# Mutations in a minibinder against PTS lactose/cellobiose transporter subunit IIA

This site asks a binder to cover exposed methionine, isoleucine and leucine side chains while also accommodating a patch of mixed charge, a histidine and the polar backbone of a loop. It lies on subunit IIA of the PTS lactose/cellobiose transporter from Bacillota, and the binder is an 85-residue miniprotein that meets it with two helices. The structures and all effects on binding described here are computed predictions, not measurements.

Target sequence: MSEKVVQSAMAIILHAGDARVACKEALDAIAESDFVRAEEKLKEAQGKITEAHKVQTDAIQGETRGEESEYSLLFAHAQDTLMTIYSEINIAKQMFKIMKAFNARLAALEK

Starting binder: SDDDKKIDLSKEERENLRFTTRDLIYVYKKAKASPDKKNGKKDMKVTKKLAKKYLKLLKRSVPDDDEEAKKQAKEVEEELNAAMN

Computed backbone of the complex, before any changes:
């Protein structure tokens, strides 16, 4: 297994993991009706997952240029982790929309 | 030495480090169970080395006065030891 494949896999896992933590912080902020902080954390999560996608794309493009690819469970796990966290972020964005709209209706009733 | 030096991580950074270490242990276990002896052995060697490296970083990140973080790091260490037999 090449050092480059290991470095790519770990970069994917770490960036995706940072995105997951930011996503969890966004959900916590939504639960507290802190939609300014929630939006900031969702933007952070998106930026981190975008970095992970760049690493994945570069690694795949290197393999398709006629370089012999090596199977790696670590890299496969990295790709699975990326897709899972990407889905979690998309769900969190929908929760943000729903809860922001609901909170605005509650605030109107409390007036 | 660097091995004993504390590293100052936020709770969030330590949480990511803990999950990353557990992910590496998981991949190590999959490699160990793989019927592909040649690639499985290569994956085992790499993921074991990474799991040990990241466990060491996790342990260095635990504050002296945070009993929950100490417990969590110990649990990950026990998971790695169990996986290695």
């Amino acid at each position: 297994m090449s050092e480059k494949v290991v470095q790519s896999a770990m970069a994917i896992i770490l960036h995706a993991g940072d995105a997951r933590v930011a996503c969890k912080e966004a959900l916590d902020a939504i639960a507290e009706s802190d939609f300014v902080r929630a939006e900031e954390k969702l933007k952070e999560a998106q930026g981190k997952i975008t970095e992970a996608h760049k690493v994945q794309t570069d690694a795949i493009q290197g393999e398709t240029r006629g370089e012999e690819s090596e199977y790696s469970l670590l890299f496969a796990h990295a790709q699975d982790t990326l897709m899972t966290i990407y889905s979690e972020i998309n769900i969190a964005k929908q929760m943000f929309k729903i809860m922001k709209a609901f909170n605005a209706r509650l605030a109107a009733l409390e007036k | 030495s660097d091995d004993d030096k504390k590293i100052d991580l936020s709770k969030e950074e330590r949480e990511n480090l803990r999950f990353t270490t557990r992910d590496l242990i998981y991949v190590y276990k999959k490699a160990k169970a793989s019927p592909d002896k040649k690639n499985g052995k290569k994956d085992m060697k790499v993921t074991k080395k990474l799991a040990k490296k990241y466990l060491k970083l996790l342990k260095r990140s635990v504050p002296d006065d945070d009993e929950e973080a100490k417990k969590q790091a110990k649990e990950v260490e026990e998971e790695l030891n169990a996986a290695m037999n």

Each mutant is made from, and compared with, the current lead, which at first is the starting binder.

1. T20S with L50I gives a large predicted loss. In the lead, T20 on helix 1 rests against target I13 and L14, and L50 on helix 2 against target V6 and M10. The mutant cannot be placed reliably on the target. Removing a methyl group and moving a branch point may each disturb this nonpolar packing.

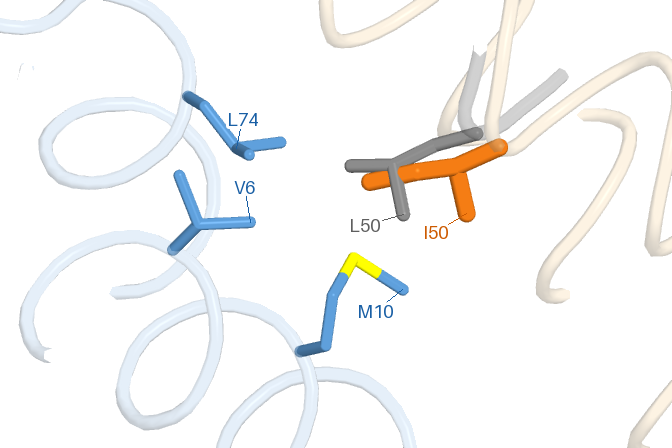
L50I near target V6, M10 and L74, with the old side chain in gray, the new one in orange and target residues in blue. The close-ups each come from a single predicted structure, whose polar contacts are dashed; the text goes by what most predictions agree on, which may be fewer bonds.

2. F19W with D43E is expected to enhance affinity, and the mutant becomes the current lead. On helix 1, F19 has no consistent partner, whereas the larger tryptophan reaches target R20. On helix 2, D43 hydrogen-bonds to the backbone of target L73. The longer glutamate keeps that bond, adds others to target S72 and the L74 backbone, and touches M1. Extra reach plausibly helps at either position.

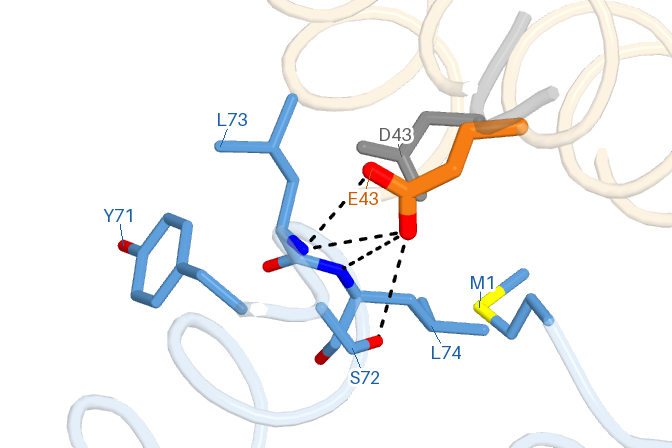
D43E beside target M1, S72, L73 and L74.

3. With D23Q, predicted affinity rises, and the mutation is carried forward. Both residues hydrogen-bond from helix 1 to target H77, but glutamine packs against target I13 instead of the histidine. A longer, neutral side chain probably suits this partly nonpolar spot. Nearby, binder E15 gains a salt bridge to target R20, and binder N16 a hydrogen bond to target D18.

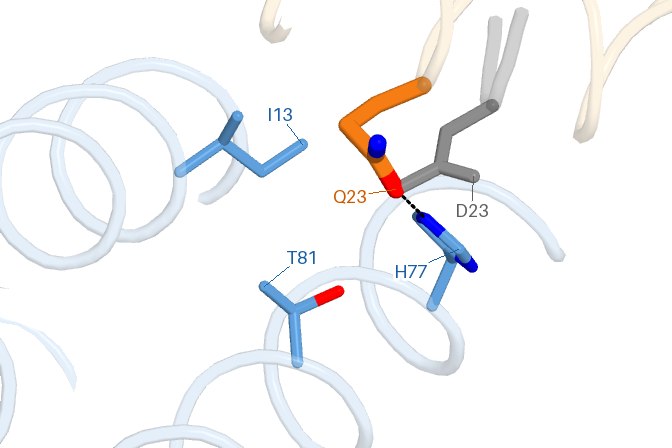
D23Q with target I13, H77 and T81.

4. W19Y with Y26Q leaves predicted affinity about the same, so the lead stands. Binder W19 now lies against target I13, G17, R20 and T81, and tyrosine trades I13 for I85. Further along helix 1, Q26 touches target H77 as Y26 does, while binder K30 gains a hydrogen bond to it. These changes may offset one another.

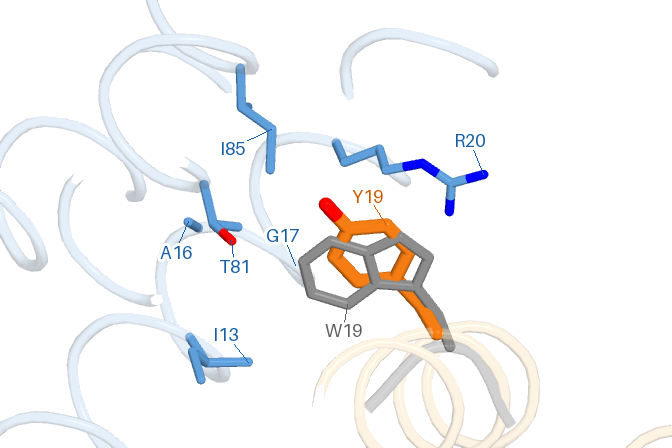
W19Y among target I13, G17, R20, T81 and I85.

5. Q23G with E43D makes a much poorer predicted binder, with no dependable binding mode. Glycine removes the side chain that spans target I13 and H77, and aspartate shortens the reach toward the backbone of target L73 and L74. Since the starting binder docks with D43, suspicion falls more on the glycine, which also tends to destabilize helices, but it is not tested alone.

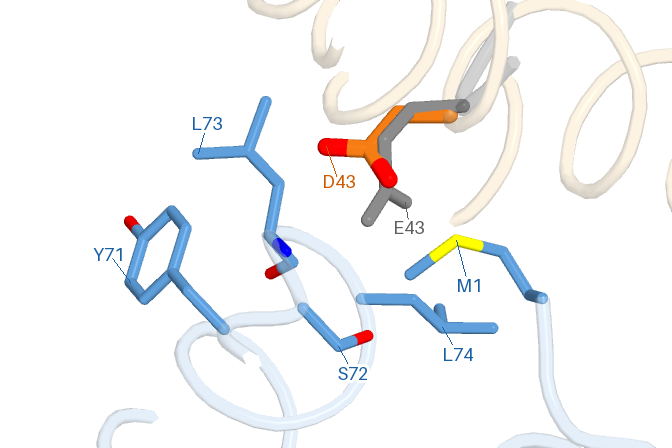
E43D laid onto the lead's pose, near target M1, S72, L73 and L74.

6. N16D with A31L is far inferior by the score. In the lead, N16 hydrogen-bonds to target D18 and the L14 backbone, while binder A31 only grazes target L73. The mutant's position is uncertain. Aspartate would lose the amide's hydrogen-bond donor and face another negative charge, although the added bulk of leucine could also contribute.

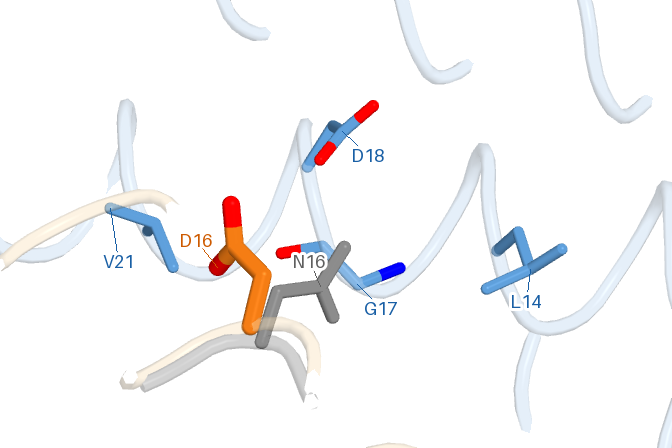
N16D overlaid on the lead's pose, with target L14, G17, D18 and V21.

7. W19Y alone is expected to reduce affinity, and tryptophan stays. Tyrosine keeps target G17 and R20 and picks up I85, but loses I13 and T81. The broader indole ring seems to span this surface better. The comparison with mutant 4 suggests that Y26Q compensates there.

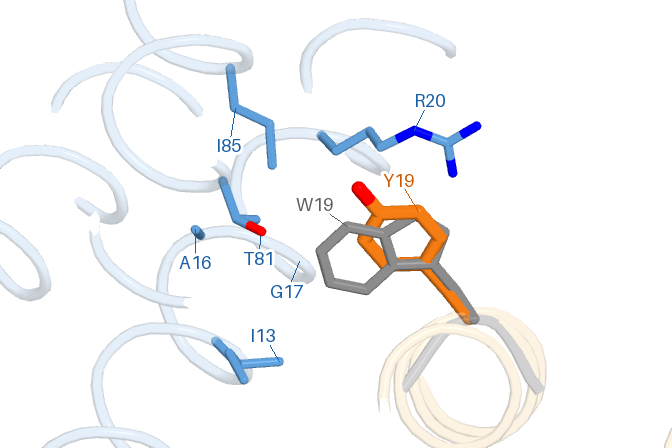
W19Y with target I13, G17, R20, T81 and I85.

8. G40A makes no appreciable difference to predicted binding and is not kept. Alanine generally favors a helix more than glycine does, but neither residue makes lasting contact with the target from this position on helix 2.

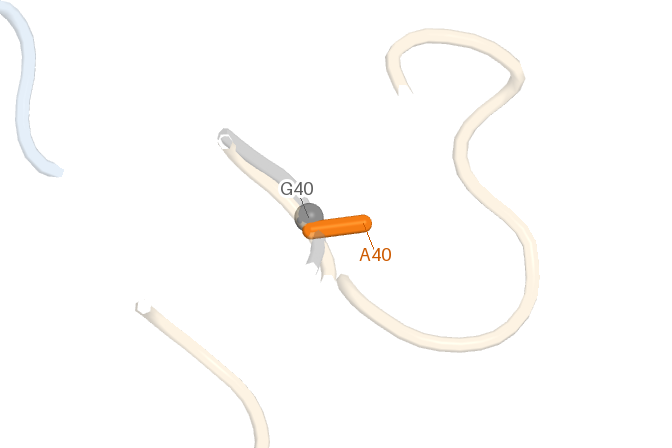
G40A, with no target residue close enough to be drawn.

9. N39Q is about level with the current lead by the score and is not adopted here. On helix 2, N39 only brushes target Y71, whereas glutamine hydrogen-bonds to its backbone. The new bond may do little more than replace bonds to water.

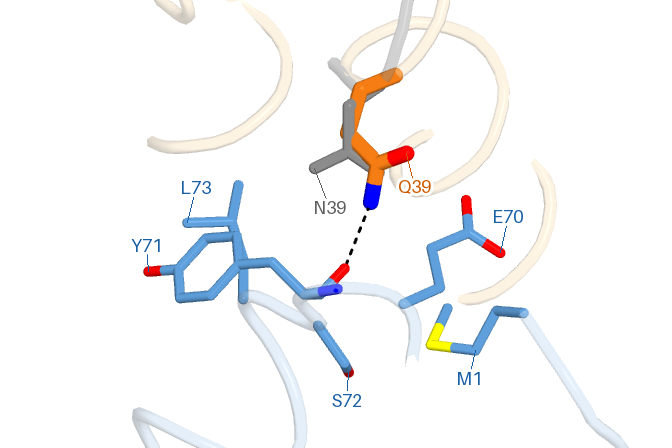
N39Q beside target E70, Y71 and S72.

10. With W19Q and L24V, predicted affinity falls sharply. Glutamine retains none of the tryptophan's packing, and binder E15 loses its salt bridges to target R20 and K24. Valine still touches target M10, as leucine does. The contacts point toward the missing ring, though the smaller valine may share the blame.

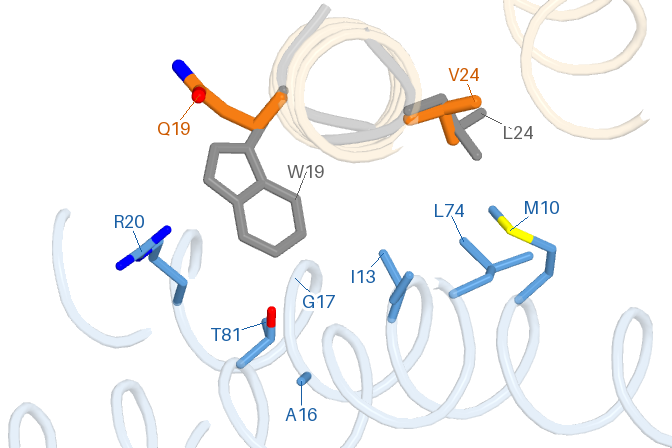
W19Q and L24V with target M10, I13, G17, R20 and T81.

11. E15D, N16M and L24I together bring a large predicted loss, and no trustworthy complex emerges. In the lead, these helix 1 positions pair with target R20 and K24, hydrogen-bond to target D18 and cover target M10, respectively. Methionine cannot reproduce the asparagine's hydrogen bonds, and the other mutations alter reach or shape, so any of them could matter.

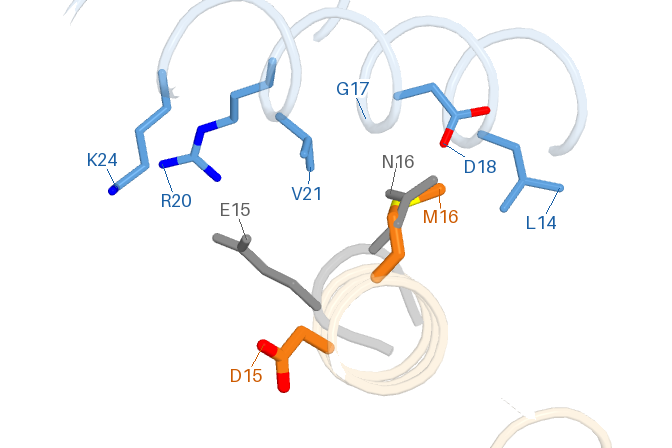
N16M and E15D near target L14, D18, R20 and K24.

12. T20V, N39Q and L57K yield a better predicted binder, and all three pass into the current lead. Valine replaces threonine's hydroxyl with a methyl group and contacts target I13 as well as L14. Binder Q39 again bonds to the backbone of target Y71, while position 57 on helix 2 has no regular partner before or after. As N39Q alone is neutral, a better nonpolar match at position 20 is plausible, but no mutant isolates it.

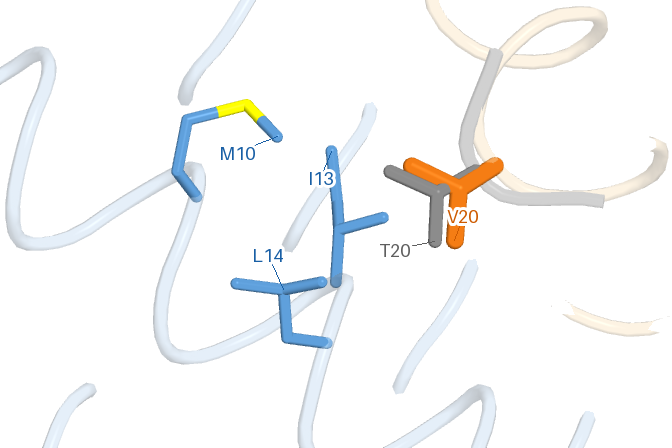
T20V with target M10, I13 and L14.

13. E43Q with L50M is inferior by the score. Glutamine keeps the hydrogen bond to the backbone of target L73 but exchanges the one to L74 for one to Y71. Methionine touches target V6 in addition to M10. A carboxylate may suit the backbone NH groups at the start of this target helix better than a neutral amide does, although a cost from L50M cannot be excluded.

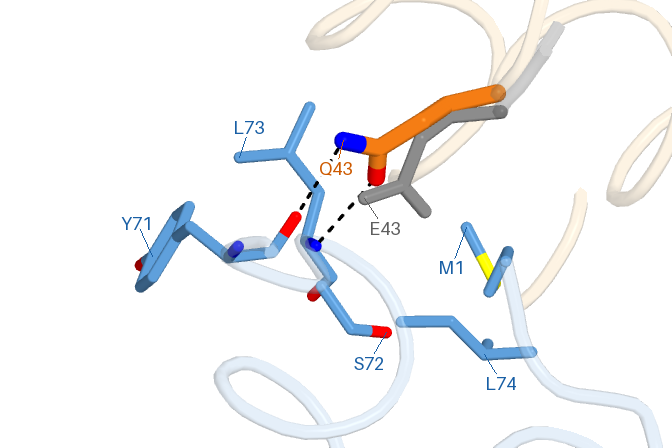
E43Q beside target M1, Y71, L73 and L74.

14. E15K, W19Y and Q39K are expected to reduce affinity greatly. Binder K15 touches target V21 but gives up the salt bridges to R20 and K24, whose charge it now shares. Of the tryptophan's partners, Y19 keeps only target R20. Binder K39 preserves the bond to target Y71 and adds packing there and on E70. The charge reversal probably compounds the cost of tyrosine seen in mutant 7.

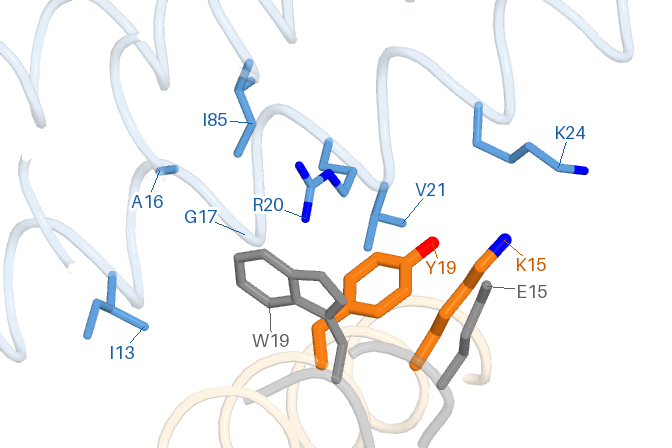
W19Y and E15K with target I13, R20, V21 and K24.

15. E15D with L50F produces neither a predicted gain nor a loss, and the lead is retained. Aspartate still pairs with target R20 and K24, and phenylalanine covers target V6 along with M10. Charge appears to matter more than length at binder position 15, which makes E15D a less likely cause of the loss in mutant 11.

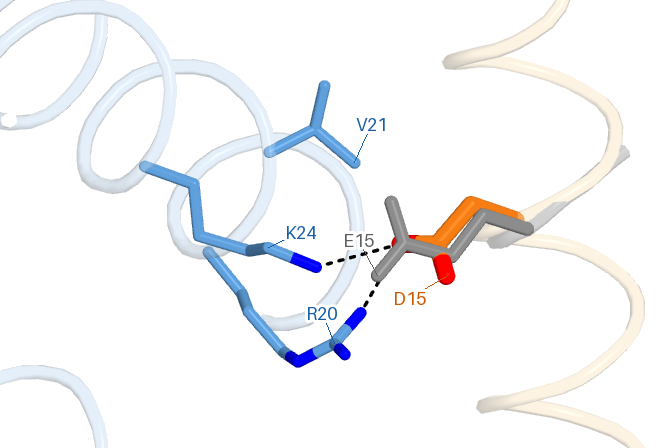
E15D with target R20, V21 and K24.

16. After Y26D, predicted affinity is essentially unchanged, and the mutation is set aside. The tyrosine's packing against target H77 dwindles to a marginal contact, while binder K30 forms a hydrogen bond to that histidine. Either the ring contributes little or the new bond makes up for it.

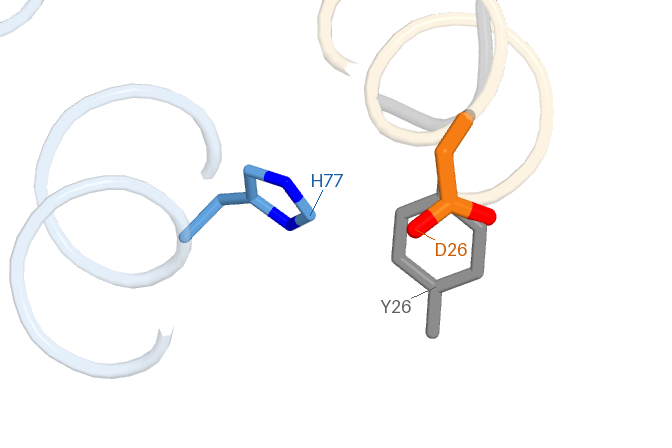
Y26D beside target H77.

17. W19H causes a large predicted loss. Histidine hydrogen-bonds to target R20 but gives up the packing on I13, G17, R20 and T81, and binder E15 loses its salt bridge to that arginine. This single mutation suggests that position 19 needs a broad nonpolar face, which a small polar ring cannot supply.

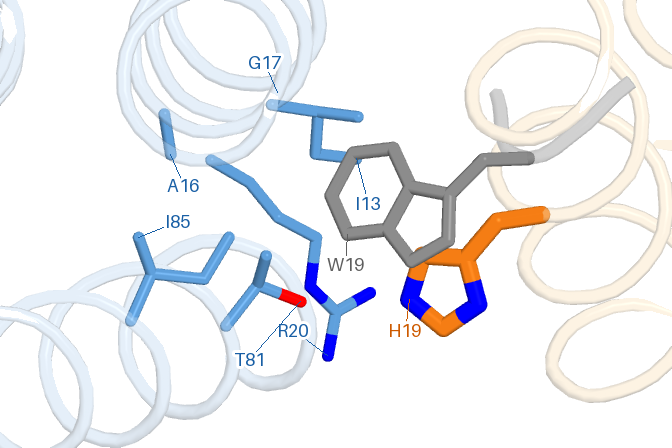
W19H among target I13, G17, R20 and T81.

18. L24Y, Q39W and E43K make a far poorer predicted binder, whose placement on the target is unresolved. Tyrosine may crowd target M10, and tryptophan replaces the amide that reaches target Y71. Lysine cannot accept hydrogen bonds from the backbone of target L73 and L74 as glutamate does. Their separate effects are unknown.

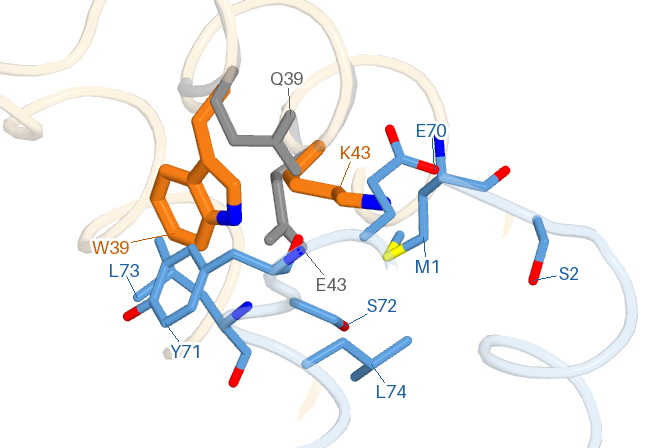
E43K and Q39W laid onto the lead's pose, near target M1, Y71, L73 and L74.

The best design overall is mutant 12, which carries F19W, T20V, D23Q, N39Q, D43E and L57K relative to the start. It is a far better predicted binder than the starting design, and its interface is modelled with confidence.

Final binder: SDDDKKIDLSKEERENLRWVTRQLIYVYKKAKASPDKKQGKKEMKVTKKLAKKYLKKLKRSVPDDDEEAKKQAKEVEEELNAAMN

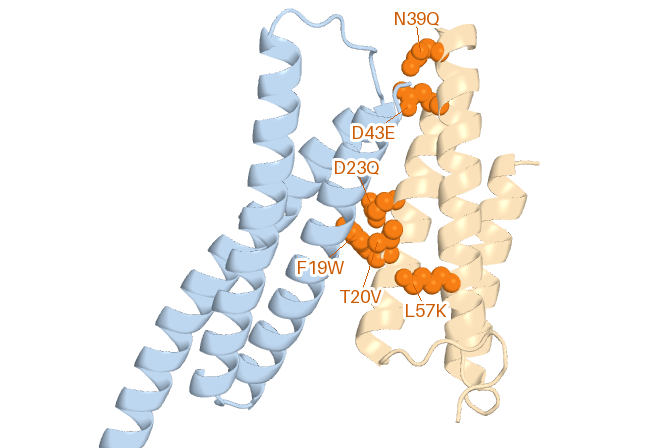
The final complex, with the target in pale blue, the binder in pale orange and side chains that differ from the start as orange spheres.

On binder helix 1, the predictions favor tryptophan at position 19, lying across target I13, G17, R20 and T81, and glutamine at 23, linking target I13 and H77. Single mutations support both choices. Combined mutations and contacts also suggest an acid at 15 for target R20 and K24, a hydrogen-bonding amide at 16 for target D18, valine at 20 for target I13 and L14, and leucine at 24 for target M10.

On helix 2, the same indirect evidence favors glutamate at 43 against the backbone of target L73 and L74, and a hydrophobic residue such as leucine or phenylalanine at 50 over target M10. Binder positions 26, 39 and 40 tolerate the single mutations tried. The predictions argue against smaller or more polar residues at 19 and, less directly, against positive charge at 15 or 43, an acid at 16 and glycine at 23.